# Substitutions in an antibody Fv against a DUF4325 domain-containing protein

An arginine in a loop, flanked by an asparagine and a tyrosine, marks this site on a DUF4325 domain-containing protein from Gammaproteobacteria. Around it lie more basic residues and a partly hydrophobic helical surface. The binder was an antibody Fv, with heavy chain (HC) and light chain (LC) each numbered sequentially. All structures and binding effects described here were inferred by computation, not observed.

Target: MNSHKTIPVTTEFHPRPKGRYAKDAPGCEKSSGEVFRKQCLVPALREFDSVLVDLTGYNRYGRSFLDEAFGGLISREHFTKAELDKKLTVKHDDVESFISIINERIISAEENRLKE

Starting Fv: VH: EVKLHQSGAELVNPGASVKISCKAPGYDIADDFLEWVKQRPGHGLEWIGEIFSYVGIINYNEKFKDKATFTADTSSNTAYMQLSSLTSDDSAVYYCAKFDEAYWGQGTTVTVSS VL: DIELTQSPSSMYASLGERVTITCKASQDVNNGINWFQQKPGKSPKTLIYHTDDLIDGVPSRFSGSGSGQDYSLIISSLEFEDMGIYYCLQGDKKTLTFGGGTKLELK

Modelled complex:
């Protein structure tokens, strides 16, 4: 049976995500890409067959957040791009450029993994 | 201490252009939205627009789309705002800022001579 | 464009008083209100983002609340260093807009 999880980021994680690491600045222990990856993304990807991450509701995601959250699935958590292609979908109803950032960061992390 | 550092005050003739710089030592200015704000003497704050240069997002307030041009130079980690066709209404303090980060530049005063 | 109306435009208050400044949006801004303080001759300073998230280092006497179109900044017990001009900003729409400001002066 195929299980599915949807993560509405602004309501289930943080209304205004920011930062790369938990220790970057005050508030990043609750809002950063590292924390989102560890608390939300990895558990969902390990438990469910498919995961939809819905970024809609906030239009100011920075590159550092998106890179650490999604690129970090490969560079920090050792998923492969092939696994993510099967399991992970990301959307933002208002700003497609965030999806482009995420795809580019995943590709970059996969290229670095294959060189090692 | 990471702060936004702006270029110095400008005294310029009507009809000229001016280019204001904003530097962010200690972090990559291209990795997030950078905001530009105008404040005329005795007036409130007015949003000019923003740039997220890593992905090429530039949003202008409609009032400033023919006045302001945003660019960034990733090699020097510097953002720029050019103001063109200056008039006395353009005399103001101009700020760069990251609204969610408690970071504001010190401001750049532009004075358009009469 | 969304208009933000701040009330009052100016006010006097005594040390230790509770101060409330309001920001009314012309349409629902989905809690996307930030608050700034500007002291004479200084750059603005961010106090609160997203309605009620206090920026680190800002005194706990500051708080924010609201939803939909109606938002407030609250100073629970006014101190001398709180004098200045306060601005709200909506960040929900493509065009960001500031309120007109509220000047806070010692009575």
């Amino acid at each position: 049976m195929n299980s599915h999880k949807t993560i509405p980021v602004t309501t289930e994680f943080h209304p205004r995500p920011k930062g790369r690491y938990a220790k970057d600045a005050p508030g990043c222990e609750k809002s950063s890409g590292e924390v989102f990856r560890k608390q939300c993304l990895v558990p969902a990807l390990r438990e469910f067959d498919s995961v939809l991450v819905d970024l809609t509701g906030y239009n100011r995601y920075g590159r550092s957040f998106l890179d650490e959250a999604f690129g970090g699935l490969i560079s920090r958590e050792h998923f492969t791009k092939a696994e993510l292609d099967k399991k992970l979908t990301v959307k933002h109803d208002d700003v497609e450029s965030f999806i482009s950032i995420i795809n580019e960061r995943i590709i970059s992390a996969e290229e670095n993994r294959l060189k090692e | 201490e990471v702060k936004l550092h702006q270029s110095g005050a400008e005294l310029v003739n009507p009809g000229a252009s001016v280019k204001i710089s904003c530097k962010a030592p200690g972090y990559d200015i291209a990795d997030d939205f950078l905001e530009w704000v105008k404040q005329r003497p005795g007036h409130g704050l007015e949003w000019i627009g923003e740039i997220f240069s890593y992905v090429g997002i530039i949003n202008y307030n409609e009032k400033f789309k023919d006045k302001a041009t945003f660019t960034a130079d990733t090699s020097s980690n510097t953002a720029y705002m050019q103001l063109s066709s200056l008039t006395s209404d353009d005399s103001a303090v101009y700020y760069c800022a990251k609204f969610d980060e408690a970071y504001w530049g010190q401001g750049t005063t532009v004075t358009v001579s009469s | 464009d969304i208009e933000l109306t701040q009330s009052p435009s100016s006010m006097y208050a005594s040390l230790g008083e509770r101060v409330t400044i309001t920001c009314k949006a012309s349409q629902d801004v989905n809690n996307g209100i930030n608050w700034f303080q500007q002291k004479p001759g200084k750059s603005p300073k961010t106090l609160i983002y997203h309605t009620d998230d206090l920026i680190d280092g800002v005194p706990s006497r500051f708080s924010g609340s609201g939803s939909g179109q109606d938002y407030s900044l609250i100073i629970s017990s006014l101190e001398f260093e709180d004098m200045g001009i306060y601005y709200c900003l909506q960040g929900d729409k493509k065009t960001l807009t500031f309120g007109g400001g509220t000047k806070l002066e010692l009575k």

In the starting model, HC Glu50 and Phe33 met the target's loop residue Arg60, and HC Asp31 held Arg63 on a helix. CDR-H2 covered target Ser97 and Ile101, while the LC lay against Pro15, Arg16, Lys18 and Pro26. Each variant was compared with its parent, the best design up to that point. Below, antibody residues carry HC or LC, and unlabelled residues belong to the target.

## HC D31Y

HC Asp31, in CDR-H1, packed on Arg63 and held it with a salt bridge and a hydrogen bond between backbones. With D31Y, predicted target engagement was greatly reduced. The variant had no reliable pose to inspect, but losing the negative charge beside an arginine was a plausible cause.

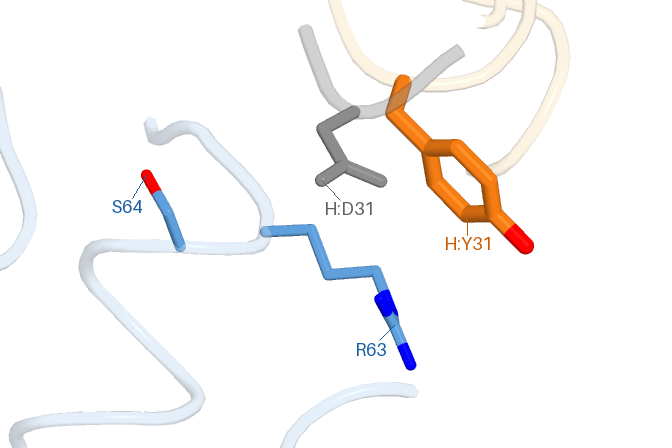
HC D31Y near Arg63 and Ser64, with the old side chain gray, the new one orange and target residues blue. These views use one predicted model apiece and draw its polar contacts as dashes; only those that persist from model to model count as bonds in the text.

## HC D31N and LC G32A

This variant replaced the same aspartate with an amide and added a methyl group at LC Gly32, in CDR-L1, which only grazed Arg16. Relative to the parent, it was predicted to be a far poorer binder. It could not be placed with confidence, and either substitution might have been responsible.

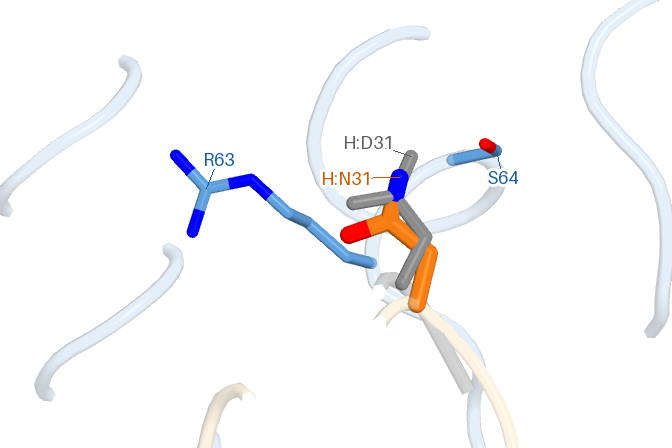
HC D31N beside target Arg63 and Ser64.

## LC Y49W

LC Tyr49, a framework residue, packed against Arg16 and Lys18. The likely effect of Y49W, as modelled, was weaker binding. No dependable pose emerged; the larger indole may have fitted poorly against those two long side chains.

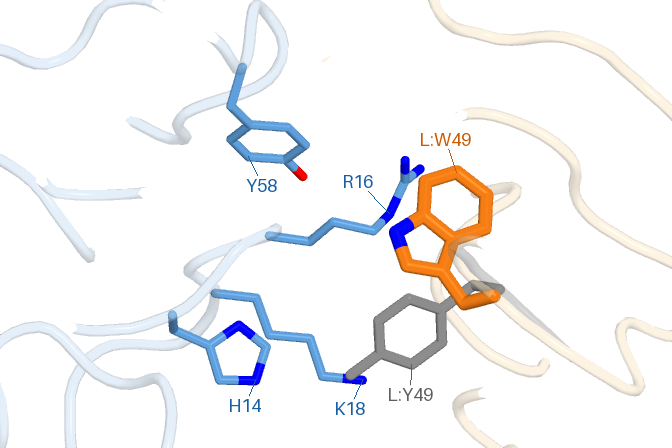
LC Y49W laid onto the parent's pose, with target His14, Arg16, Lys18 and Tyr58.

## LC G91N

LC Gly91, in CDR-L3, made only marginal contact with Arg60. Predicted affinity for the G91N variant rose sharply, and it became the parent.

LC Asn91 packed on Arg60 and formed two hydrogen bonds with Arg16, one involving backbone. Elsewhere, LC Asp92 gained a salt bridge with Arg16, LC Tyr49 hydrogen-bonded to the Pro26 backbone, and HC Asp100 packed on Lys18. A small polar side chain apparently filled unused space between two arginines and helped seat its neighbors.

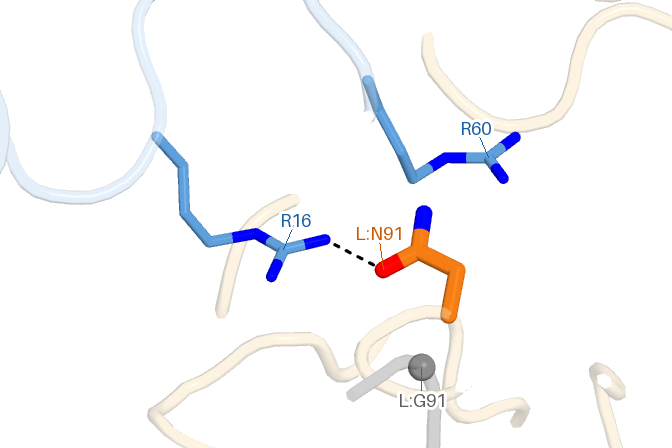
LC G91N with target Arg16 and Arg60.

## HC D31Y

Tyrosine was tried at HC position 31 in the new parent, where the aspartate still made its salt bridge and backbone hydrogen bond with Arg63. Computed engagement fell far below the parent's, again without a credible pose. The added LC contacts evidently could not compensate.

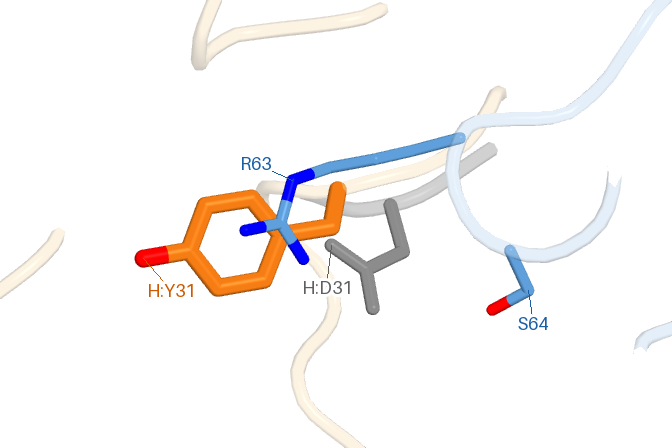
HC D31Y laid onto the parent's pose near target Arg63 and Ser64.

## LC D92N

LC Asp92, in CDR-L3, formed a salt bridge with Arg16. D92N was predicted to give a roughly equivalent binder, and the parent was retained. The asparagine hydrogen-bonded to the same arginine, suggesting that a neutral polar partner could stand in for the charge here.

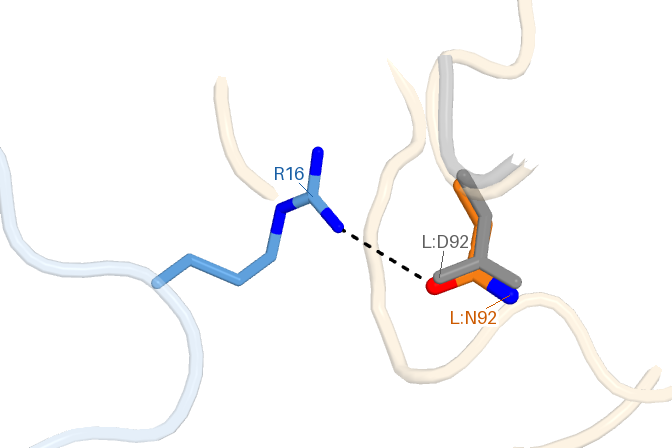
LC D92N beside target Arg16.

## HC D100E and LC K93G

HC Asp100, in CDR-H3, packed on Lys18 and made a backbone hydrogen bond with it, while LC Lys93, in CDR-L3, had no persistent target contact. The expected effect of D100E/K93G was stronger binding, and both substitutions were carried forward.

HC Glu100 kept the hydrogen bond and added a salt bridge with Lys18; LC Gly93 still made no steady contact. LC His50 gained packing on Lys18, and HC Val55 lost its packing on Ser97. Glutamate's longer reach may have helped, as may removing a lysine near a basic surface, but the two were not tested separately.

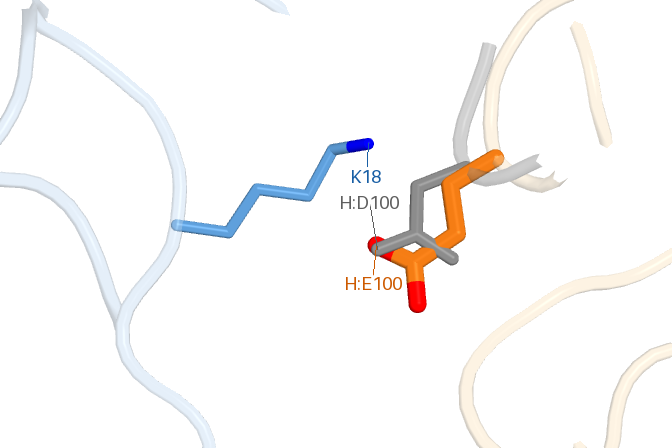
HC D100E beside target Lys18.

## HC F33W and LC N91Y

HC Phe33, in CDR-H1, and LC Asn91 both packed on Arg60, and the asparagine also hydrogen-bonded to Arg16. Predicted affinity for F33W/N91Y dropped steeply.

The tryptophan still packed on Arg60 and hydrogen-bonded to the Arg60 and Tyr61 backbones. The tyrosine packed on Arg16 and Tyr58 but lacked the asparagine's hydrogen bond. CDR-H2 gained packing, yet two hydrogen bonds to Arg63 and the Lys18 salt bridge disappeared. Together, the larger rings may have pushed other contacts out of alignment.

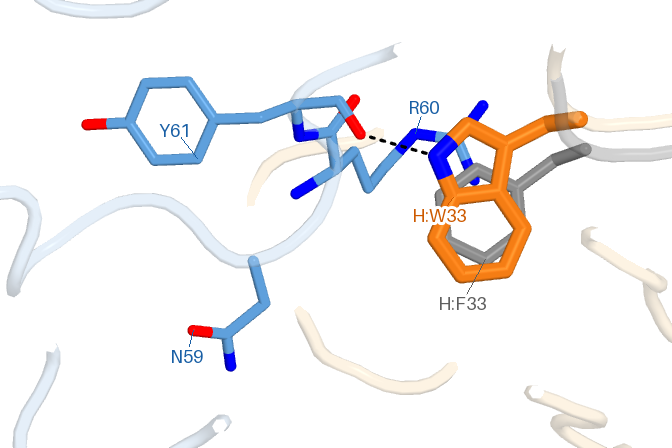
HC F33W with target Asn59, Arg60 and Tyr61.

## HC F52L and LC L96I

HC Phe52, in CDR-H2, rested on Gly62, and LC Leu96, in CDR-L3, packed on Arg60. With F52L/L96I, modelled engagement was much reduced.

HC Leu52 merely brushed Tyr61, while LC Ile96 stayed on Arg60. The pose shifted: CDR-L2 picked up His14, Pro26 and Lys30, but the Lys18 salt bridge and the packing of LC Asn91 on Arg60 were lost. A flat ring may suit the exposed backbone of a glycine better than leucine does, though the isoleucine could also have contributed.

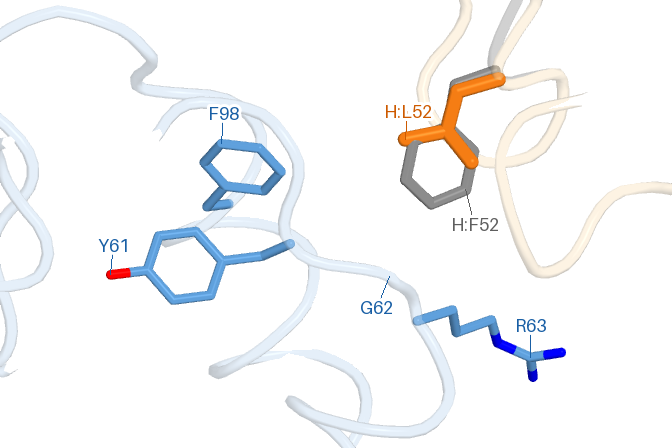
HC F52L with target Tyr61, Gly62, Arg63 and Phe98.

## LC D92G

D92G removed the side chain of LC Asp92, the salt-bridge partner of Arg16. The variant was predicted to bind far more poorly than the parent.

Glycine scarcely reached Arg16. Despite a few gains elsewhere, the Lys18 salt bridge and the packing of LC Asn91 on Arg60 were lost. Since asparagine had been tolerated, the position probably needed a polar side chain more than a charge, and glycine may also have loosened the loop.

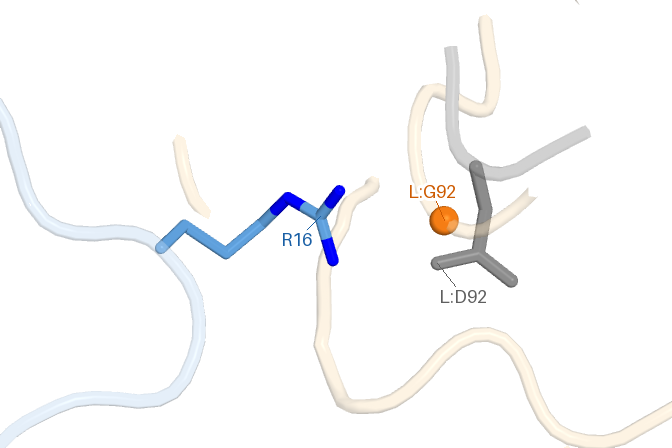
LC D92G beside target Arg16.

## HC D31W

D31W put an indole in place of the aspartate that held Arg63 by salt bridge and backbone hydrogen bond. The computed effect was much weaker binding, and no pose could be trusted. Aromatic rings can stack on arginine, but neither tryptophan nor tyrosine seemed able to replace this ion pair.

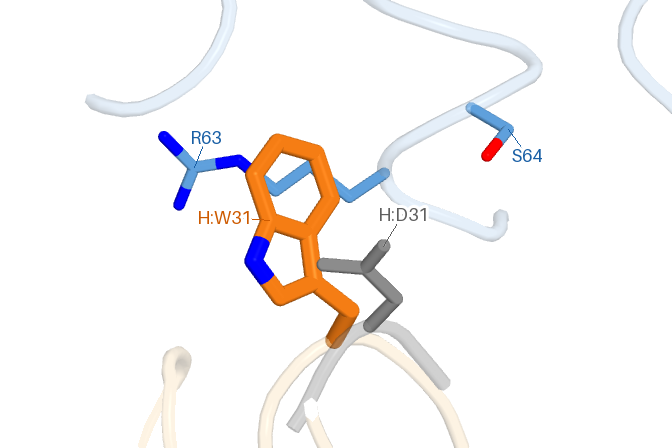
HC D31W near target Arg63 and Ser64.

## HC D31N

Made alone, D31N kept the approximate shape of HC Asp31 while removing the charge that paired with Arg63. Predicted affinity went far down, and the model did not settle on a pose. Bulk could not explain this result, so the missing carboxylate was the simplest explanation for all three replacements. The same exchange had been tolerated at LC position 92, so two similar salt bridges need not be equally valuable.

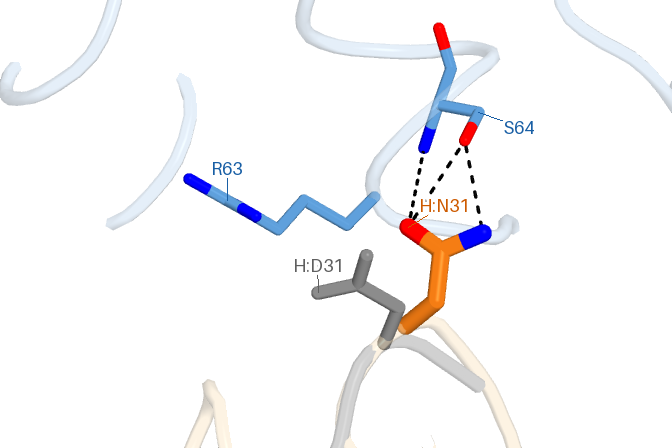
HC D31N with target Arg63 and Ser64.

## LC Y49F

In this parent, LC Tyr49 packed on Lys18 and hydrogen-bonded to the Pro26 backbone. Y49F, which deleted only the hydroxyl, greatly reduced predicted engagement. The ring remained on Lys18, but the hydrogen bond was gone. Taken with the tryptophan result, this suggested that both the size of tyrosine and its hydroxyl mattered.

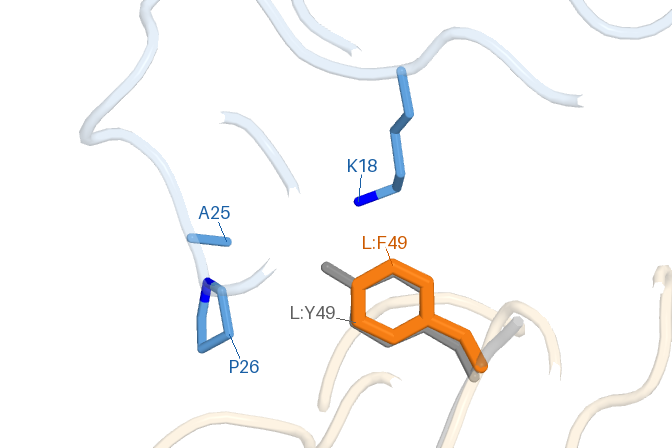
LC Y49F with target Lys18, Ala25 and Pro26.

## HC F52S and LC G32P

HC Phe52 lay on Gly62, and LC Gly32 lightly touched Arg16. F52S/G32P was modelled as a far poorer binder than the parent, with no convincing pose. Serine gave up the aromatic surface and proline restricted the CDR-L1 backbone; either could have done the damage.

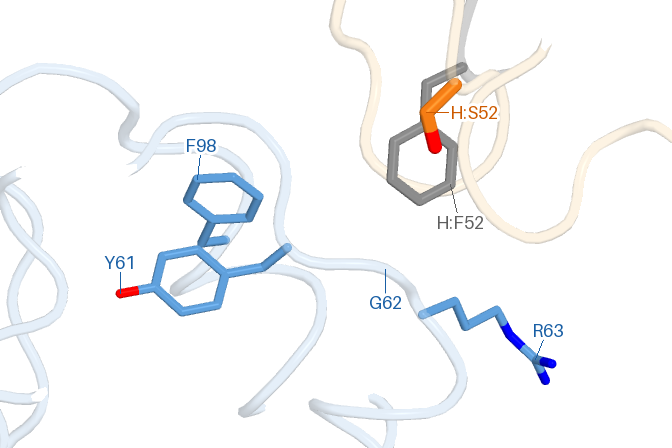
HC F52S with target Tyr61, Gly62, Arg63 and Phe98.

## HC Y54R

HC Tyr54, in CDR-H2, packed on Arg63 and Ile101 and hydrogen-bonded to the arginine. The expected effect of Y54R was much weaker binding. No reliable pose was found. Although Glu104 offered a possible partner, the substitution removed a ring from Ile101 and probably brought positive charge too near Arg63 and Arg105.

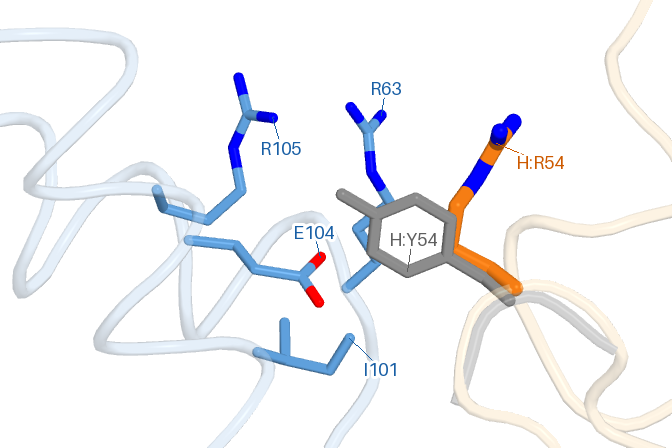
HC Y54R laid onto the parent's pose, with target Arg63, Ile101, Glu104 and Arg105.

## HC Y54F and LC N91Y

This variant altered two hydrogen-bonding residues: HC Tyr54, which met Arg63 and Ile101, and LC Asn91, which met Arg16 and Arg60. Predicted affinity fell sharply, and the pose was uncertain. Both variants containing N91Y had now fared badly, but each carried a second substitution, so the cost of losing the HC Tyr54 hydroxyl remained unknown.

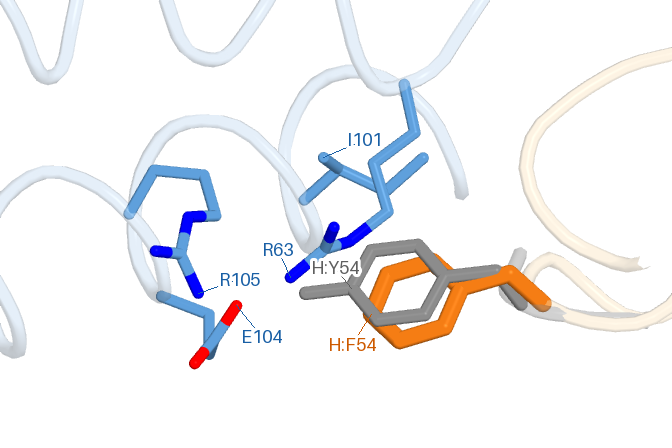
HC Y54F with target Arg63, Ile101, Glu104 and Arg105.

## LC L96Y

LC Leu96 packed on Arg60. With L96Y, predicted engagement improved, and the variant became the parent.

The tyrosine also packed on Arg60, where an aromatic face may suit the guanidinium group better than leucine did. New packing appeared between HC Phe33 and Asn59, HC Glu50 and Arg60, and HC Phe52 and Ile101. The gain came despite losing LC His50's packing on Lys18 and two salt bridges, HC Glu35 with Arg60 and HC Glu100 with Lys18.

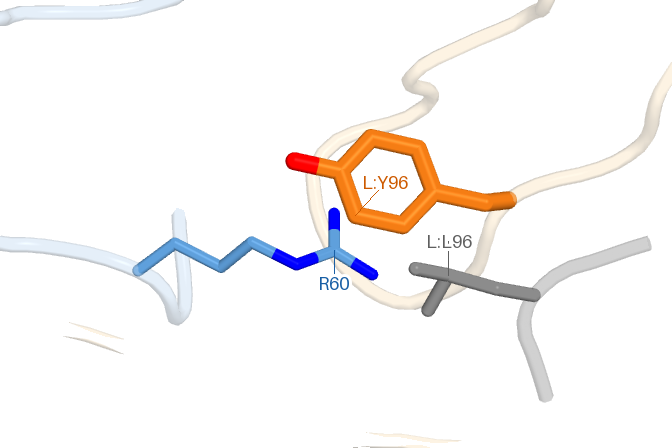
LC L96Y beside target Arg60.

## HC F33Y

HC Phe33 now packed on Asn59, Arg60 and Phe98. F33Y was predicted to make the Fv a poorer binder, and the parent was kept. The tyrosine hydrogen-bonded to the Asn59 backbone and stayed on Arg60, but no longer packed on Asn59 or Phe98. As with the earlier tryptophan, a new backbone hydrogen bond brought no net gain; here it probably came at the expense of a snug fit.

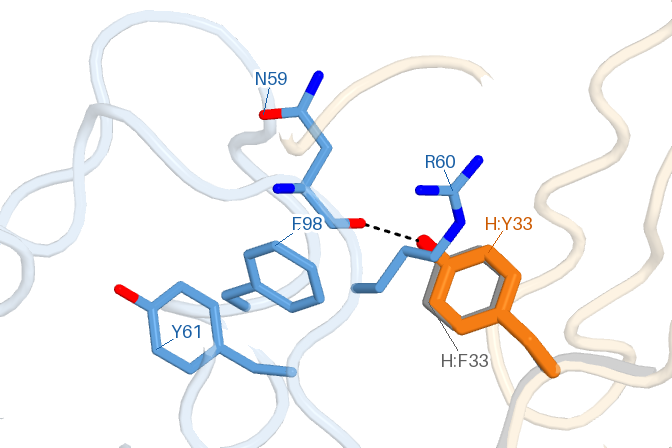
HC F33Y with target Asn59, Arg60, Tyr61 and Phe98.

## The resulting design and the target's preferences

The best design combined HC D100E with LC G91N/K93G/L96Y. It had a confidently modelled interface and was predicted to bind far better than the starting Fv.

Final Fv: VH: EVKLHQSGAELVNPGASVKISCKAPGYDIADDFLEWVKQRPGHGLEWIGEIFSYVGIINYNEKFKDKATFTADTSSNTAYMQLSSLTSDDSAVYYCAKFEEAYWGQGTTVTVSS VL: DIELTQSPSSMYASLGERVTITCKASQDVNNGINWFQQKPGKSPKTLIYHTDDLIDGVPSRFSGSGSGQDYSLIISSLEFEDMGIYYCLQNDGKTYTFGGGTKLELK

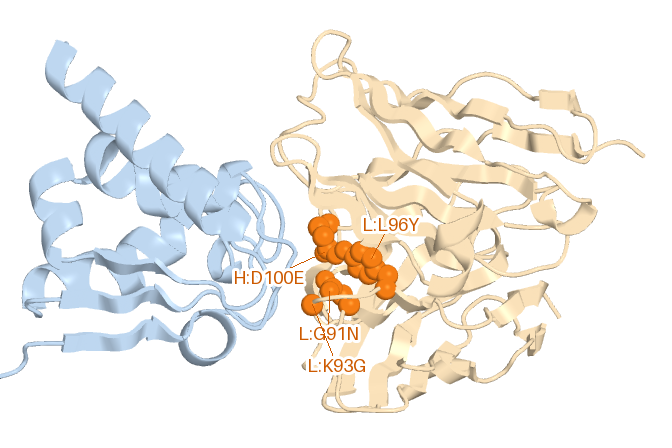
The final complex, with the target pale blue, the Fv pale orange and side chains that differ from the start as orange spheres.

At Arg60, the predictions favored a mix of aromatic and polar partners: HC Phe33 and LC Tyr96 for packing, HC Glu50 for a salt bridge, and LC Asn91 for a hydrogen bond. The asparagine, which also reached Arg16, gave the largest predicted gain. At Arg63 they favored the carboxylate of HC Asp31, with HC Phe52 and Tyr54 spanning Arg63 and Ile101, although Phe52 was never changed alone.

Along the Arg16 and Lys18 loop, the predictions favored tyrosine at LC position 49, whose hydrogen bond ended up on the Arg16 backbone, and aspartate or asparagine at LC position 92. HC Glu100 and LC Gly93 were supported only as a pair.

The changes to avoid, on these predictions, were neutralizing HC Asp31, replacing LC Tyr49 with phenylalanine or tryptophan, reducing LC Asp92 to glycine, enlarging HC Phe33, and placing arginine at HC position 54. Overall, the models favored acidic or polar groups and closely fitting rings around the target's basic side chains.